Edits to a nanobody designed against a Clostridium DUF3658 protein

The target is a DUF3658 domain-containing protein from Clostridium.

Target sequence: MDFERYSSLMALWEKLKRENSNIRVYEDNQVKSAHIDYFDDMILCYTCKKFMHSVRIIGEVIGKAESYVSDTFIFWRVTELIRNGKISCRGNLGLMRELEIKKNNR

Starting nanobody (VHH), numbered sequentially rather than by an antibody scheme: QVQLQESGGGLVQAGGSLRLSCAASGRIFSFSTTGWYRQAPGKERELVATISSDGSTNYADSVRGRFTIARDNAKNTVYLQMNSLNPEDTAVYYCNAELYLELFDIPIQYWGQGTQVTVSS

In silico complex, binder last:
């Protein structure tokens, strides 16, 4: 996926956040409305208290989710959890694939 | 964690059939290319069959026409029906799911522990 498409998706999701708008998820063979942070608890559940590569966490969330969710959306939520102080990150900013994250103690 | 668990292996006479199953701990087969690989003693692991998320299948030449891969998304399970088995099919069979992360341009692979298939002459 190129950066321009990711940036456009991120802008859309930031708009939904500002508007406090719901997203649509597929669960129990039904399409349901959910808050934009629907996957955050799952991300936190799979994020350890020691640093791990973020792509592994993202893969676990996608592989275990009941509905399709893109790696772009999950990564955006990871960045929100970092901004909100729930997750710490480290790594080379030029090598996004090597980004490591850990769950904070609080 | 995503976990894959194979079953259905065992001992069978040449010409016989077996059906292998691979159960996932989530819906990963709906979003990935999944398949079966095998490794005979002293050999490298080789592809047997794959099924993509859109249902397209691919088979190694050595098994084409004898083996069939199928997926049941409701049960989070992939199957390998193996017919007309011969002793050269003896191997440990591994289930694999490859989840492609588009943003990162990287494949994430999940492997089962393997199930032994032994074909006697």
């Amino acid at each position: 996926m190129d950066f321009e498409r990711y940036s456009s998706l991120m802008a859309l999701w930031e708009k939904l956040k500002r508007e406090n708008s719901n997203i649509r998820v597929y669960e129990d063979n039904q399409v349901k409305s959910a808050h934009i942070d629907y996957f955050d608890d799952m991300i936190l559940c799979y994020t350890c208290k020691k640093f791990m590569h973020s792509v592994r966490i993202i893969g676990e969330v996608i592989g275990k989710a009941e509905s399709y969710v893109s790696d772009t959306f999950i990564f955006w939520r990871v960045t929100e959890l970092i901004r909100n102080g729930k997750i710490s990150c480290r790594g080379n900013l030029g090598l996004m694939r090597e980004l490591e994250i850990k769950k904070n103690n609080r | 964690q995503v976990q894959l668990q194979e079953s259905g292996g065992g001992l069978v006479q040449a010409g016989g059939s077996l059906r292998l199953s691979c159960a996932a701990s989530g819906r990963i087969f709906s979003f990935s290319t999944t398949g079966w690989y095998r490794q005979a003693p002293g050999k490298e692991r080789e592809l047997v069959a794959t099924i993509s998320s859109d249902g397209s299948t691919n088979y190694a030449d050595s098994v084409r026409g004898r083996f069939t891969i199928a997926r049941d998304n409701a049960k989070n399970t992939v199957y390998l029906q193996m017919n007309s088995l011969n002793p050269e099919d003896t191997a440990v069979y591994y289930c694999n799911a490859e989840l492609y992360l588009e943003l990162f341009d990287i494949p994430i692979q999940y492997w089962g522990q393997g199930t032994q298939v032994t074909v006697s002459s």

All structures and binding effects described here are computed predictions, not experimental measurements.

(1) The first variant combines R27Y in the binder's CDR1 loop with F104W in CDR3. It scores far below the starting design, which remains the reference, meaning the best design so far. In the reference, Arg27 forms backbone-directed hydrogen bonds with target Gly63 and Glu66 and lies against Glu66. Phe104 sits among target Val55, Ile58, Phe75, Met96 and Arg97, a largely hydrophobic pocket. The variant cannot be placed reliably on the target, so its contacts are unknown. Tryptophan may be too bulky for the pocket, and tyrosine lacks the positive charge that suits Glu66, but the two effects cannot be separated.

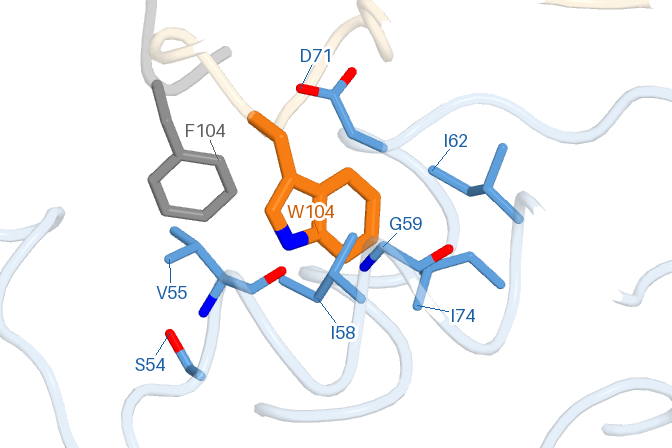
F104W laid onto the reference pose, with the old side chain in gray, the new one in orange and target residues, including Val55, Ile58 and Asp71, in blue. The close-ups each come from a single predicted structure, whose polar contacts are dashed; the text follows the consensus of the predictions, so the two can differ.

(2) The adjacent CDR3 edits F104P and D105F are predicted to weaken binding severely. In the reference, Phe104 fills its pocket and makes a backbone hydrogen bond to target Arg97, while Asp105 forms a salt bridge with the same arginine. No dependable complex emerges for the variant. Proline is much smaller than phenylalanine and constrains the backbone, and phenylalanine at 105 cannot form a salt bridge, so either edit could be responsible.

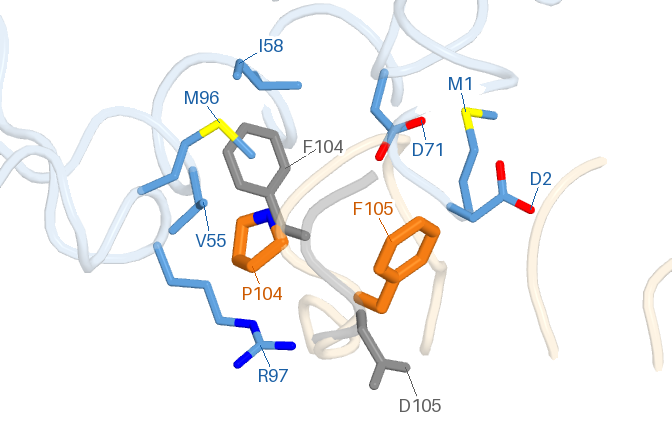
F104P and D105F laid onto the reference pose, with target Val55, Ile58, Met96 and Arg97.

(3) With E102W and L103K, also in CDR3, predicted binding is greatly reduced. Binder residues Glu102 and Leu103 both make backbone hydrogen bonds to target Asp71, and Glu102 makes another to Met1. The leucine side chain nestles against target Tyr6, Thr72, Phe75 and Met96. The variant's binding mode is unresolved. Burying a charged lysine in that mostly nonpolar patch is a plausible cost, although the large tryptophan may also disturb the loop.

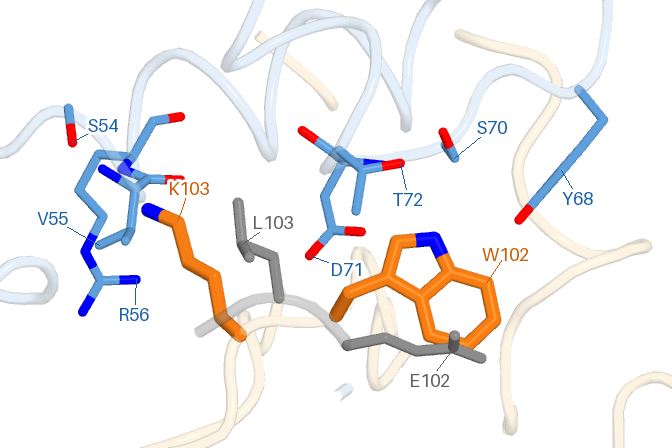
E102W and L103K laid onto the reference pose, with target Tyr68, Asp71 and Thr72.

(4) F31R, in CDR1, is predicted to strengthen binding, and this variant becomes the reference. Phe31 rests against Ser67 and Tyr68 in a target loop. Arg31 instead hydrogen-bonds to the backbone of target Ile62 and Ser67 and lies along Ile62. Arginine probably suits this site because it can donate hydrogen bonds to carbonyl groups left exposed where a helix gives way to a loop. Nearby, binder Gln1 gains a backbone hydrogen bond to target Lys64 as binder Ser25 loses one, and Arg27 gives up its bond to the backbone of target Glu66.

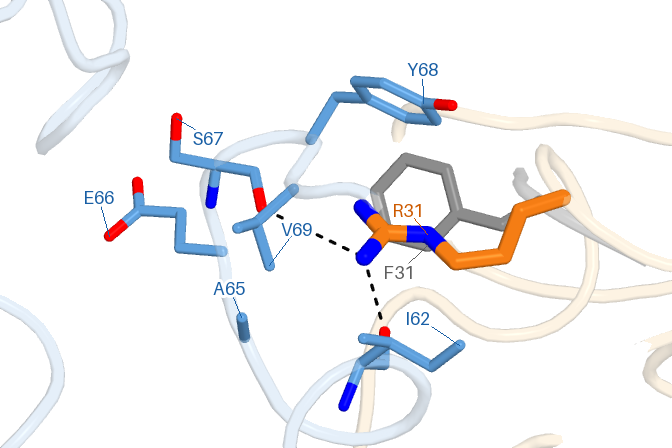
F31R with target Ile62, Ala65, Glu66, Ser67 and Tyr68.

(5) R27Y and F104W are applied again, now alongside Arg31, and predicted binding is much weaker than for the reference. Before the edits, Arg27 still touches target Gly63 and Glu66, and Phe104 occupies the same pocket. Afterwards the nanobody has no reliable placement. Arg31 evidently cannot compensate for whatever this pair disrupts.

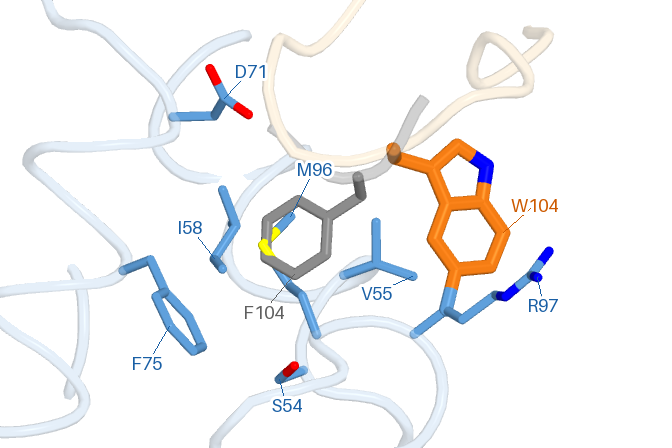
F104W with target Val55, Ile58, Phe75, Met96 and Arg97.

(6) The CDR2 edit S53R scores above the reference and is carried forward with F31R. Neither serine nor arginine at this position makes a persistent contact with the target. The edit adds a long, positively charged side chain outside the modelled interface, and its contacts do not explain the gain.

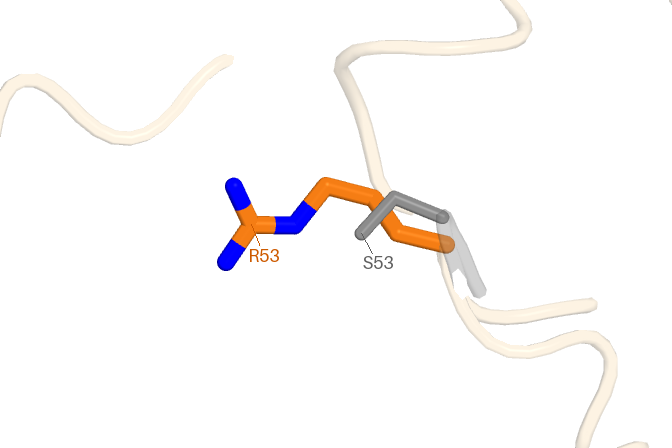
S53R, with no target residue close enough to be drawn.

(7) Pairing R27W in CDR1 with Y110L in CDR3 is predicted to be highly damaging. In the current reference, Arg27 forms a salt bridge with target Glu66 in addition to its backbone hydrogen bond with Gly63. Tyr110 only grazes target Arg56, Gly59 and Glu60. The variant yields no trustworthy complex. Loss of the charge pair is the more obvious suspect, but a contribution from Y110L, perhaps through the shape of CDR3, cannot be excluded.

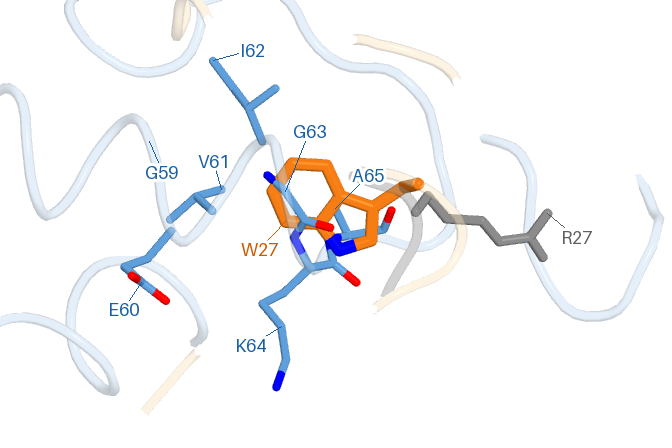
R27W laid onto the reference pose, with target residues from Gly59 to Ala65.

(8) Predicted binding is improved by P107S in CDR3, and the edit joins the reference. Position 107 has no lasting contact with the target before or after, but binder Glu102, further back in the loop, now rests against target Met1. Replacing the rigid proline may let CDR3 settle more comfortably on the target, which would make the benefit indirect.

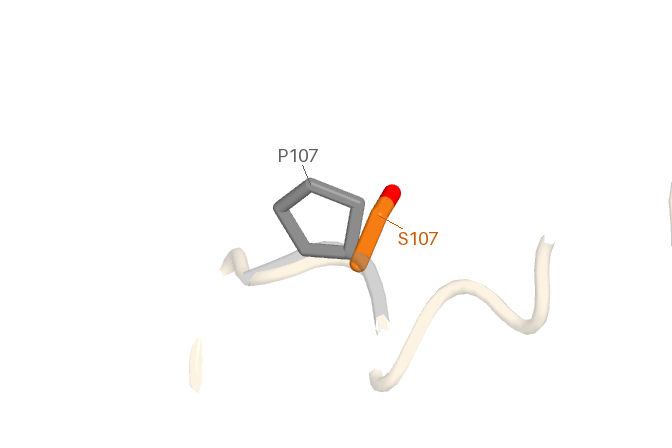
P107S, with no target residue near enough to be shown.

(9) F104M is predicted to weaken binding and is not retained. Met104 reaches the same five target residues as phenylalanine and keeps the backbone hydrogen bond to Arg97, although binder Glu102 loses its packing against target Met1. Touching the same neighbors is therefore not sufficient. A flexible methionine probably fills the pocket less snugly than a flat, rigid ring, and it offers no aromatic partner for target Phe75.

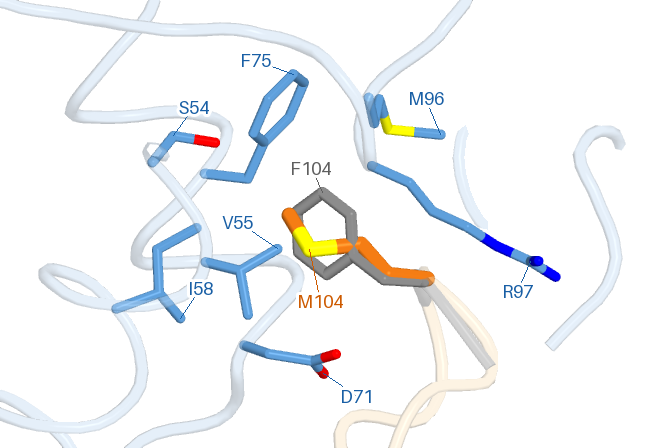
F104M with target Val55, Ile58, Phe75, Met96 and Arg97.

(10) I106V, in CDR3, leaves predicted binding essentially unchanged, so the reference keeps isoleucine. Ile106 only brushes target Val55, whereas the smaller valine makes fuller contact with it. Elsewhere, binder Leu101 loses contact with target Ile58, and two backbone hydrogen bonds disappear, from Glu102 to target Met1 and from Phe104 to target Arg97. Either the gain offsets these losses or none of them matters much.

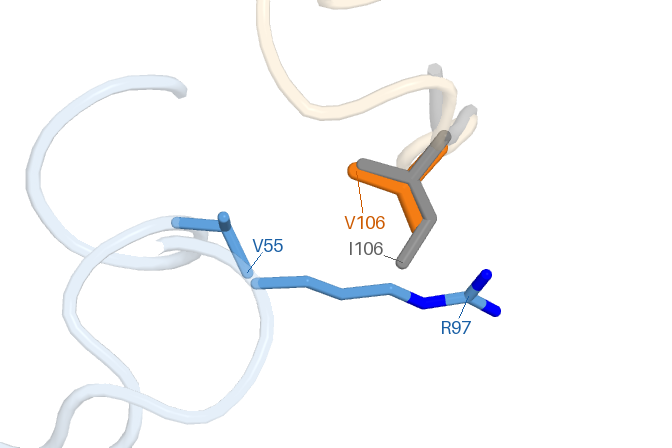
I106V with target Val55 and Arg97.

(11) The CDR1 edit F29V is predicted to be tolerated, scoring about level with the reference, and is not adopted. Neither side chain engages the target steadily, which fits the neutral result. Binder Ser25 loses a hydrogen bond to target Lys64, and binder Arg31 and Leu101 lose their packing against target Ile62 and Ile58, respectively, at no evident cost.

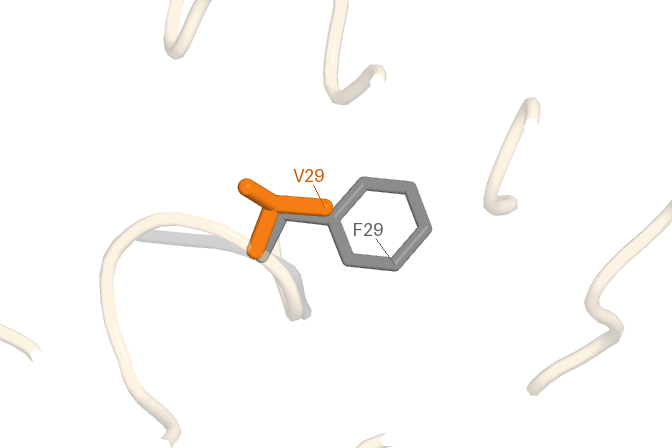
F29V, with no target residue within drawing range.

(12) With F104L, predicted binding is far weaker. Leu104 still touches target Val55, Met96 and Arg97, but it no longer reaches Ile58 or Phe75, and the backbone hydrogen bond to Arg97 is gone. Variant 10 loses that bond without penalty, so the missing packing is the likelier cause. The single edits at this position rank phenylalanine above methionine and methionine above leucine, suggesting that the pocket rewards reach and shape as well as hydrophobicity.

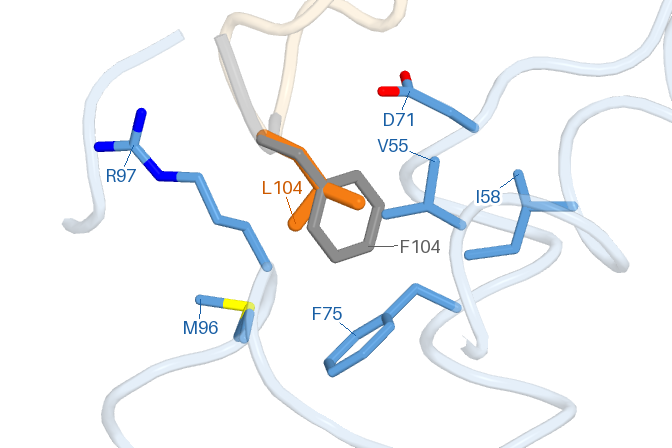
F104L with target Val55, Ile58, Phe75, Met96 and Arg97.

(13) S52A, in CDR2, scores about the same as the reference, which stays in place. The edit removes a hydroxyl group at a position where neither residue holds a contact with the target. Binder Glu102 loses both its packing and its backbone hydrogen bond with target Met1. This suggests that the target's N-terminus contributes little, and that the Met1 contact is unlikely to explain the gain in variant 8 by itself.

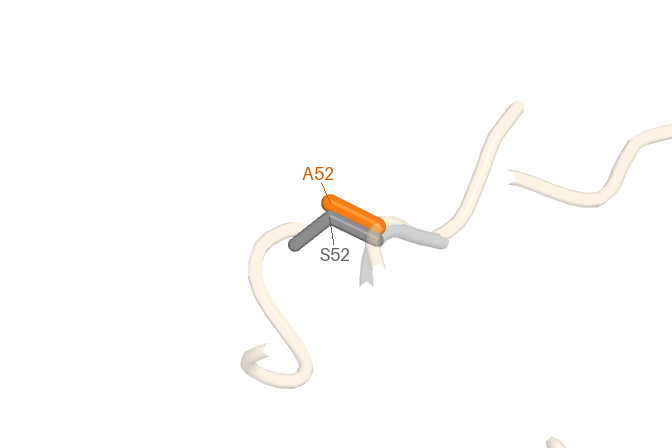
S52A, with no target residue close enough to appear.

(14) Together, the CDR3 edits Y100R and I108L are predicted to be advantageous, and both enter the reference. Position 100 makes no persistent target contact as tyrosine or arginine, and Leu108 lies against target Val55 as Ile108 does. Binder Leu101 loses contact with target Asp71, and the backbone hydrogen bonds from Glu102 to target Met1 and from Phe104 to target Arg97 are lost. The contacts do not account for the improvement, and neither edit can be credited alone.

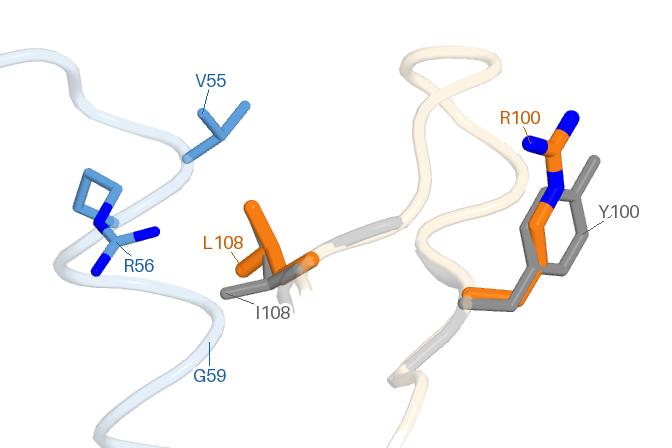
Y100R and I108L with target Val55, Arg56 and Gly59.

(15) The variant carrying F104N and D105L scores far below the reference. In that reference, Asp105 has only a marginal contact with target Arg97, while Phe104 retains all its pocket neighbors. No reliable bound arrangement is found for the variant. A small, polar asparagine is probably a poor occupant of the hydrophobic pocket, in line with the single edits at 104, although D105L is not tested separately.

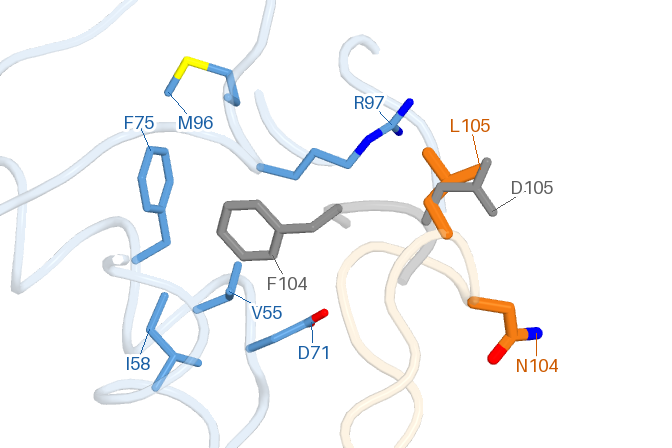
F104N and D105L laid onto the reference pose, with target Val55, Ile58, Phe75, Met96 and Arg97.

(16) R27L, in CDR1, sharply reduces predicted binding and is not kept. Arg27 packs against target Glu66, forms a salt bridge with it and shares a backbone hydrogen bond with Gly63. With leucine, the nanobody can no longer be positioned with confidence. Leucine could in principle make the same backbone bond, so the loss points to the length and charge of arginine. This edit isolates position 27 and suggests that replacing Arg27 could be enough to explain variants 1, 5 and 7, leaving the individual effects of F104W and Y110L unknown.

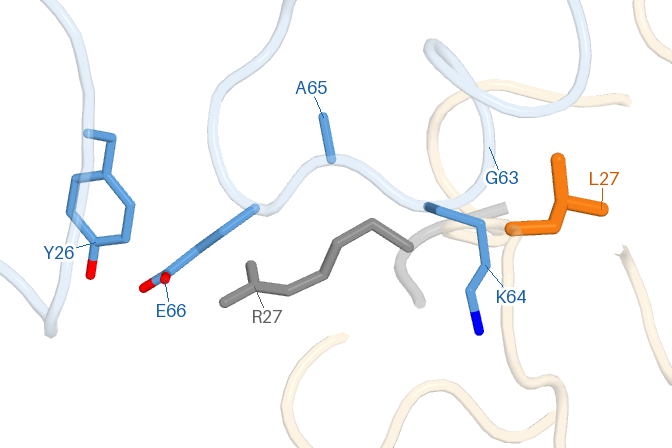
R27L laid onto the reference pose, with target Tyr26, Gly63, Lys64 and Glu66.

The best design overall is variant 14, which carries F31R, S53R, Y100R, P107S and I108L. It scores far above the starting design, and its interface is predicted with confidence.

Final sequence: QVQLQESGGGLVQAGGSLRLSCAASGRIFSRSTTGWYRQAPGKERELVATISRDGSTNYADSVRGRFTIARDNAKNTVYLQMNSLNPEDTAVYYCNAELRLELFDISLQYWGQGTQVTVSS

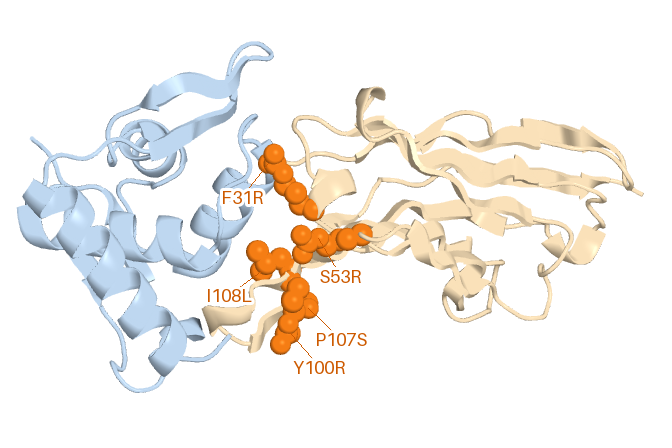
The final complex, with the target in pale blue, the binder in pale orange and side chains that differ from the start as orange spheres.

The predictions favor a binder that meets this target with a hydrophobic CDR3 and a polar, positively charged CDR1. In CDR3, Phe104 fills the pocket formed by target Val55, Ile58, Phe75, Met96 and Arg97. Binder Leu99, Leu101 and Leu108 cover the target helix from Val55 to Ile62, Leu103 lies against target Tyr6, Thr72 and Phe75, and the backbone at 102 and 103 hydrogen-bonds to target Asp71. In CDR1, arginine is preferred at 27, where it pairs with target Glu66, and at 31, where in the final design it bonds to the backbone of target Ile62, Ala65 and Glu66. The backbone at 27 and 28 holds target Gly63.

The predictions also favor Arg53, Ser107 and the combination of Arg100 with Leu108, for reasons the contacts leave open, and they tolerate the smaller side chains tried at 29, 52 and 106. They argue against uncharged replacements for Arg27, against nonaromatic replacements for Phe104 and, on the evidence of one paired edit, against combining a bulky residue at 102 with a charged one at 103.